# Designing a nanobody against a RelE/ParE family toxin

The target was a bacterial type II toxin-antitoxin system toxin of the RelE/ParE family.

Target sequence: MTGSMQIAFLETAQGELDGAIEYYNRERHSLGDEFLIEVLRALDRIAAFPEAWPQFSTRTRRCLLKRFPYGIIYQYSGNSILVIAVAHLHRKPDYWKRRHRV

Starting nanobody, numbered sequentially along the chain: QVQLQESGGGLVQAGGSLRLSCAASAASLSIDVMGWYRQAPGKERAAAAAAAADGGTGAADSVKGRFTISRDNAKNTVYLQMNSLKPEDTAVYYCAASLRLSLGKRYWGQGTQVTVSS

Modelled complex:
């Protein structure tokens, strides 16, 4: 669809996603694939209602995964979603704030 | 494929309340997220609130604390309780829904007018 929501990842957020997938695959066969599916479901929800998920900072919002202790931290501007972090909920919450480019 | 029926709009005085309802009818019931957008005169349609099938909810900053979304999964129905209404809340309110694994594609209702007089 032309004019659809565009989604991009910061390099470090992509690294977090890839690392989490690898971690869960080492814990159990195909568990990382299940994690990816949950991330994709969260991105669907973000794309469908980008301004409806709880604010995380003045410029970011967080959409939680149900099955894994992770949240998708993102910025929404115009027709674009920028994923800032794929963040484990038990990690220090502010370390990624310096990543944003928008 | 997905038909959305809104109800509950109308005219209300500032400070008042309204409750919107939206029921989804679909042969396949893989609806993952339902919610509300609104479009004020002369403005772009913007998300107001959303509820996911697994219980997650949220609201836009401009309505947070005043609007509460709830969802009855058995009825495929979402409700928007709007309290402390302001003239700035005057808009057409559209129910929207997205199916599981649809990459954010939205289905829309026809809209219901909410008018808040001062």
């Amino acid at each position: 669809m032309t004019g659809s929501m565009q989604i991009a990842f910061l390099e470090t957020a992509q690294g977090e996603l890839d690392g989490a997938i690898e971690y869960y695959n080492r814990e159990r066969h195909s568990l990382g694939d299940e994690f990816l599916i949950e991330v994709l479901r969260a991105l669907d929800r973000i794309a469908a209602f980008p301004e409806a998920w709880p604010q995380f900072s003045t410029r970011t919002r967080r959409c939680l995964l149900k099955r894994f202790p992770y949240g998708i931290i993102y910025q929404y501007s115009g027709n674009s979603i920028l994923v800032i972090a794929v963040a484990h909920l038990h990690r220090k919450p502010d370390y990624w704030k310096r990543r944003h480019r928008v | 494929q997905v038909q959305l029926q809104e109800s509950g709009g109308g005219l209300v005085q500032a400070g008042g309340s309204l409750r919107l309802s939206c029921a989804a009818s679909a042969a396949s019931l893989s609806i993952d997220v339902m919610g509300w957008y609104r479009q004020a005169p002369g403005k772009e349609r913007a998300a107001a609130a959303a509820a996911a099938a697994d219980g997650g909810t949220g609201a836009a900053d401009s309505v947070k604390g005043r609007f509460t979304i709830s969802r009855d999964n058995a009825k495929n129905t979402v409700y928007l309780q709007m309290n402390s209404l302001k003239p700035e809340d005057t808009a057409v309110y559209y129910c929207a829904a997205s199916l599981r694994l649809s990459l954010g594609k939205r289905y829309w209702g026809q809209g219901t007018q909410v008018t808040v007089s001062s």

All structures and binding changes here were computed, not measured, and each outcome reflects how a structure prediction model scored that variant's interface.

## Design 1: G104A

G104A, in CDR3, ranked worse than the starting nanobody. The backbone of Gly104 had hydrogen-bonded to target Asp44, whereas alanine made no lasting contact. Binder Val33 also lost its packing against target Trp53. Even a methyl group may have disturbed a loop shape that glycine allowed.

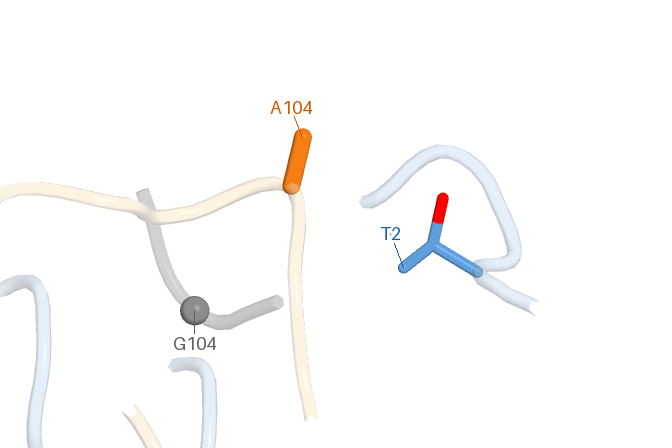
G104A near target Thr2, with the old binder overlaid on the new pose, the old side chain gray, the new one orange and the target blue. Dashes in these pictures mark polar contacts in a single prediction; only those that persist from model to model count as bonds in the text.

## Design 2: A52S+S102G

With A52S in CDR2 and S102G in CDR3, predicted binding was weaker than at the start. Ser52 lay against target Arg45 as alanine had, and Gly102 turned a marginal contact with target Asp44 into a backbone hydrogen bond. However, binder Val33 gained target Arg45 while losing Trp53. This pairing could not separate the two mutations' effects.

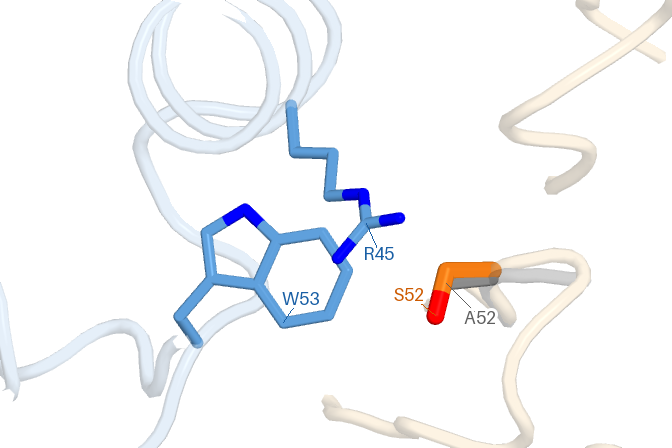
A52S with target Arg45 and Trp53.

## Design 3: S102G

S102G alone was inferior to the starting design by the score. Glycine only grazed target Asp44, like serine before it, and binder Val33 again traded target Trp53 for Arg45. The extra flexibility may have loosened CDR3, and this mutation could account for the previous result without A52S.

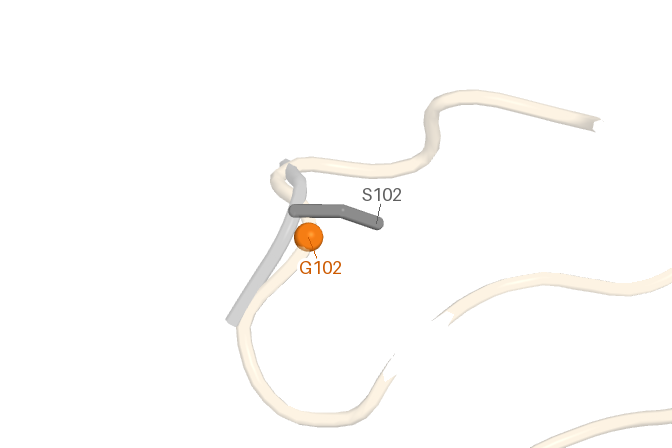
S102G, with no target residue close enough to draw.

## Design 4: A96L

A96L, at the base of CDR3, made binding less likely, by the model. Leucine packed against target Phe49, as alanine already did. Elsewhere, binder Val33 lost target Trp53, binder Asp61 lost its salt bridge to target Arg61, and binder Asp54 approached the like-charged target Glu38. The added bulk probably nudged the nanobody out of position.

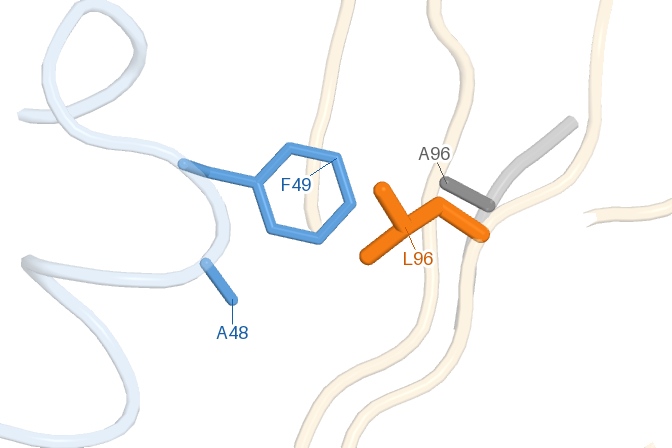
A96L with target Ala48 and Phe49.

## Design 5: G58P

The CDR2 mutation G58P ranked far worse than the start. Gly58 had only brushed target Ala52, but with proline the model could not place the nanobody reliably. Proline restricts the backbone, and may have distorted neighboring binder Ala59, which had shared a main-chain hydrogen bond with target Ala52.

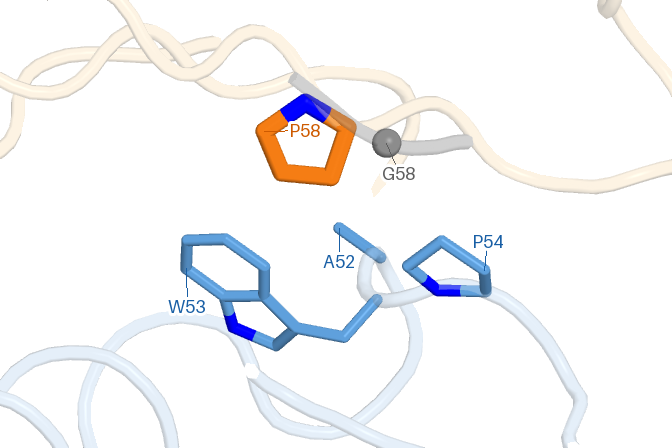
G58P with target Ala52, Trp53 and Pro54.

## Design 6: K105P

Predicted binding was much weaker with K105P. Lys105 had no persistent target contact, yet replacing it left the predicted arrangement uncertain. It sat between binder Gly104 and Arg106, both hydrogen-bonded to the target, so proline plausibly bent a stretch of CDR3 whose shape mattered.

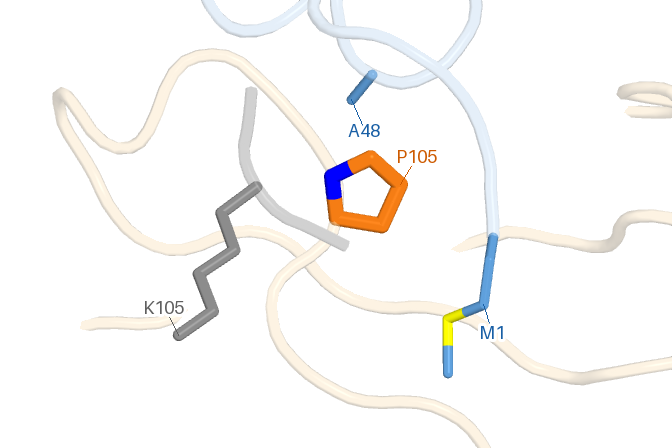
K105P with target Met1 and Ala48.

## Design 7: L101F

L101F was superior by the score and replaced the starting design as the running best. This CDR3 residue kept its backbone hydrogen bond to target Asp44, while the new ring packed against Ile37 and Arg41 on the same helix. Isoleucine and the hydrocarbon stem of arginine both suit a broad nonpolar ring, which likely explains the gain. Binder Arg106 also picked up a hydrogen bond to the backbone of target Ala47.

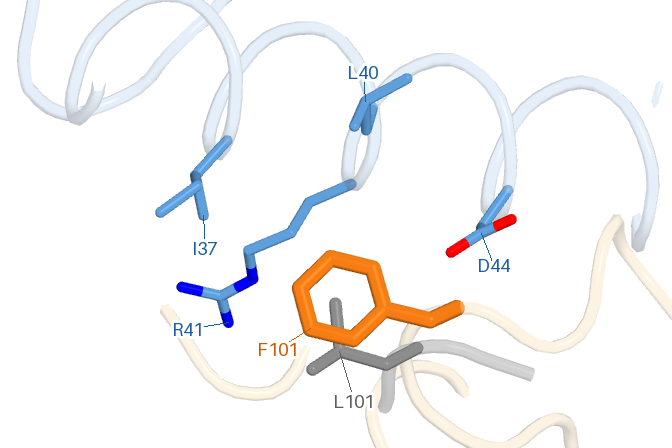
L101F with target Ile37, Leu40, Arg41 and Asp44.

## Design 8: D32E+D54W

Adding D32E+D54W gave stronger predicted binding, and both were carried into the running best. In CDR1, Asp32 had formed salt bridges with target Arg41 and Arg45. The longer glutamate kept the Arg45 bridge and packed against both.

In CDR2, Asp54 had formed a salt bridge with target Arg45 and a backbone hydrogen bond with Lys66, but sat near the like-charged Glu38. Tryptophan gave up those polar interactions and lay against target Arg45, Leu64 and Lys66. Wider packing and less repulsion may have outweighed the losses, although neither mutation was tested alone.

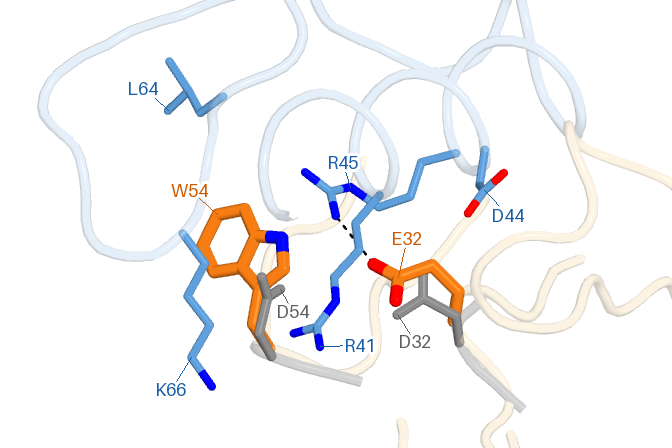
D32E+D54W with target Arg41, Asp44, Arg45, Leu64 and Lys66.

## Design 9: F101Y+G104M

F101Y+G104M ranked far worse than the running best. Tyr101 retained phenylalanine's contacts and added target Leu40. Gly104 had by now only skimmed target Asp44, Ala47 and Ala48, and methionine reached instead to Ser4. Binder Arg106 lost its hydrogen bond to target Ala47. Design 1 made crowding at position 104 a reasonable suspect, but the tyrosine hydroxyl could also have contributed.

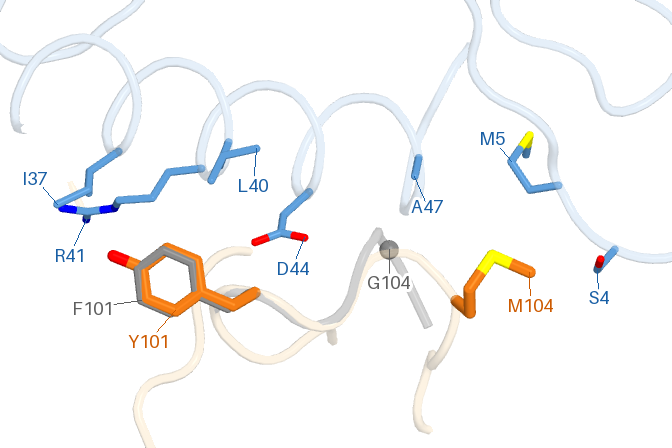
F101Y+G104M with target Ser4, Met5, Ile37, Leu40, Arg41, Asp44 and Ala47.

## Design 10: G56D

By the model, G56D made the nanobody more likely to bind, and it joined the running best. At this CDR2 position, glycine had lightly touched target Trp53, and aspartate made similarly faint contact with Trp53 and Leu64. These contacts did not explain the improvement.

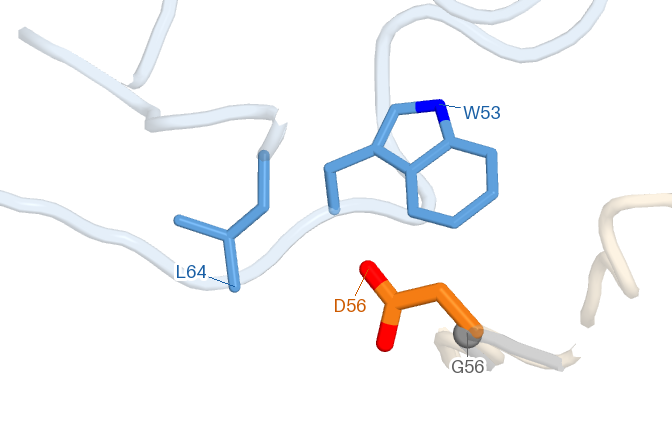
G56D with target Trp53 and Leu64.

## Design 11: A50M

A50M proved inferior to the running best by the score. Ala50, in CDR2, had nestled against target Phe49 and Trp53, whereas methionine scarcely met Phe49. Binder Trp54 also lost target Leu64 and Leu65. The longer side chain apparently held the surfaces apart despite its suitably nonpolar chemistry.

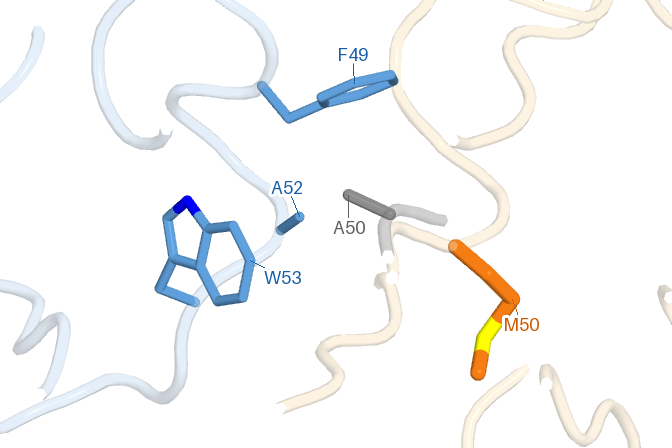
A50M with target Phe49, Ala52 and Trp53.

## Design 12: R106H

R106H left predicted binding about the same, and the running best kept arginine. Histidine preserved this CDR3 position's packing and hydrogen bond with target Ala48, but dropped the bond to the Ala47 backbone. Neither that bond nor arginine's full length seemed essential.

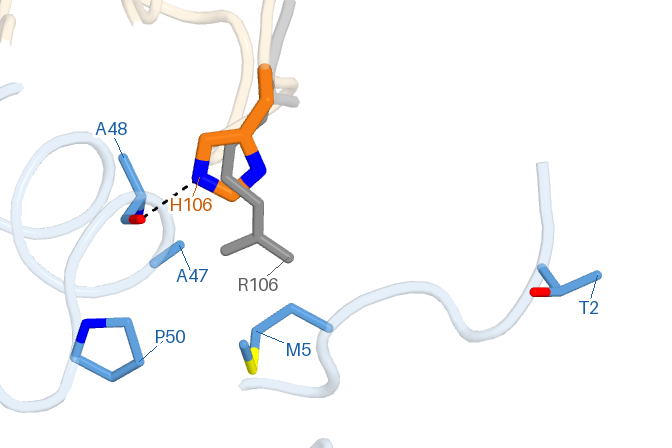
R106H with target Thr2, Met5, Ala47, Ala48 and Pro50.

## Design 13: R106Y

R106Y ranked worse than the running best. Tyrosine still touched target Ala48 but lost arginine's hydrogen bonds to Ala47 and Ala48. It instead packed against target Gly3 and Ser4, making a main-chain hydrogen bond with Gly3. Meanwhile, binder Ala50 lost target Phe49 and Trp53, and binder Val33 lost Trp53. The new contacts seemed to come at the expense of the aromatic patch.

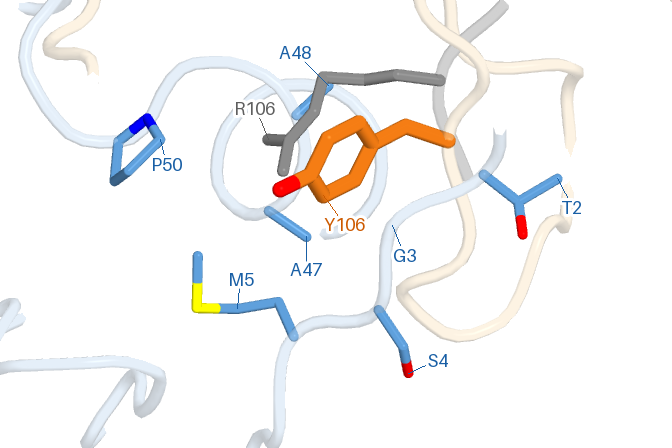
R106Y with target Thr2, Gly3, Ser4, Met5, Ala47, Ala48 and Pro50.

## Design 14: S98N

With S98N in CDR3, the nanobody was much less likely to bind, by the model. Serine had made only slight contact with target Ala48. Asparagine packed against it and hydrogen-bonded to the backbone of target Asp44, while binder Arg106 lost its Ala48 packing. Crowding was possible, though these changes hardly explained so large a drop.

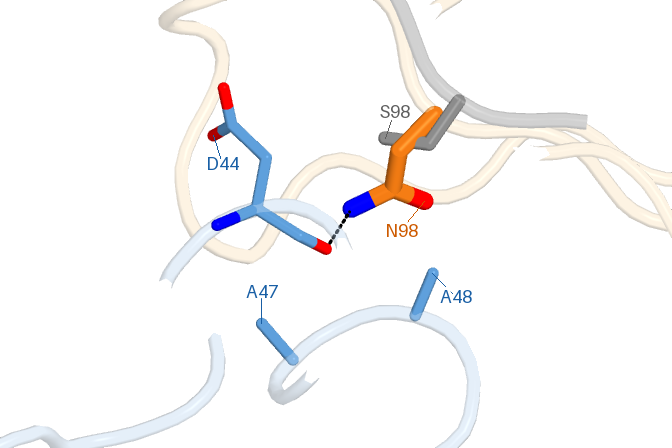
S98N with target Asp44, Ala47 and Ala48.

## Design 15: G35I

G35I, in CDR1, was far inferior by the score. Glycine had sat at the edge of target Phe49, and isoleucine only grazed Ala48 and Phe49. Binder Val33 and Tyr37 both lost Phe49, and Tyr37 also lost its hydrogen bond to the target Ala48 backbone. Glycine had probably left the room that let Phe49 settle among these neighbors.

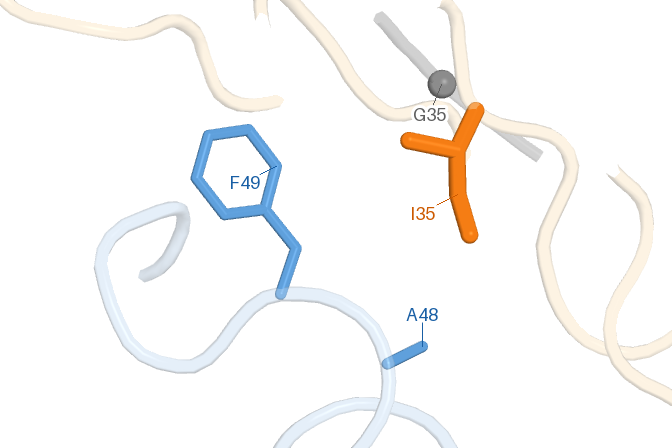
G35I with target Ala48 and Phe49.

## Design 16: R106F

Predicted binding was weaker with R106F than with the running best. Like tyrosine, phenylalanine exchanged the hydrogen bonds to target Ala47 and Ala48 for contacts with Gly3 and Ser4, and binder Val33 and Ala50 suffered the same losses. This pointed to the six-membered ring, rather than tyrosine's hydroxyl, as the likely cause.

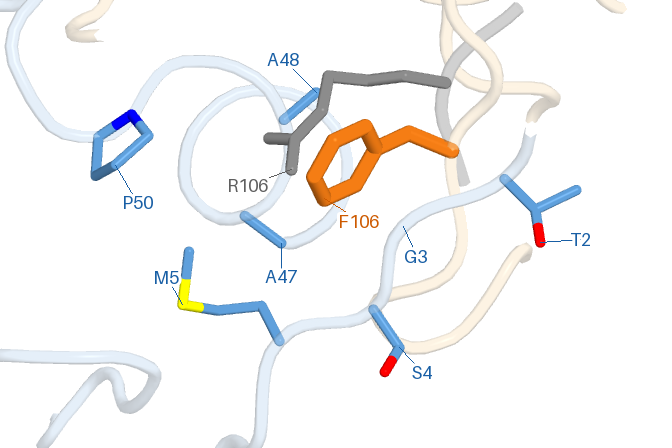
R106F with target Thr2, Gly3, Ser4, Met5, Ala47, Ala48 and Pro50.

## The overall best design

Design 10, carrying D32E+D54W+G56D+L101F, was the overall best. It ranked far better than the start, and its interface was predicted with confidence.

Final sequence: QVQLQESGGGLVQAGGSLRLSCAASAASLSIEVMGWYRQAPGKERAAAAAAAAWGDTGAADSVKGRFTISRDNAKNTVYLQMNSLKPEDTAVYYCAASLRFSLGKRYWGQGTQVTVSS

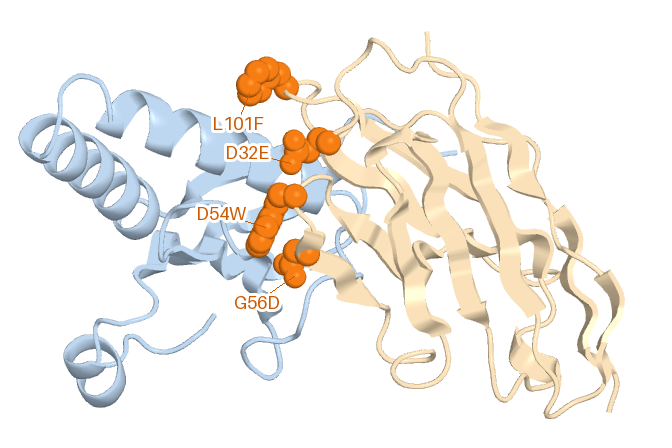
The final complex, with the target pale blue, the binder pale orange and side chains that differ from the start as orange spheres.

## What this target wants from a binder

The predictions favored a close fit around target Phe49 and Trp53, formed by binder Val33, Tyr37, Ala50 and Ala96, with Gly35 leaving space. Large rings suited the flanks: in the final model, binder Phe101 covered target Ile37 and Leu40, and binder Trp54 covered target Leu64, Leu65 and Lys66.

Acidic binder residues met target arginines, Glu32 pairing with Arg45 and Asp61 with Arg61. The backbone of binder residues 101 to 103 bonded to target Asp44, and that of binder Ala59 to target Ala52. Binder position 106 did best with arginine or histidine, able to donate a hydrogen bond to the target Ala48 backbone. Aspartate was preferred to glycine at binder position 56, for unclear reasons.

The predictions argued against added bulk at binder positions 35, 50, 96, 98 and 104, proline at 58 or 105, glycine at 102, and phenylalanine or tyrosine at 106. They favored adding contact at the edges while preserving the loop shapes and the snug aromatic center.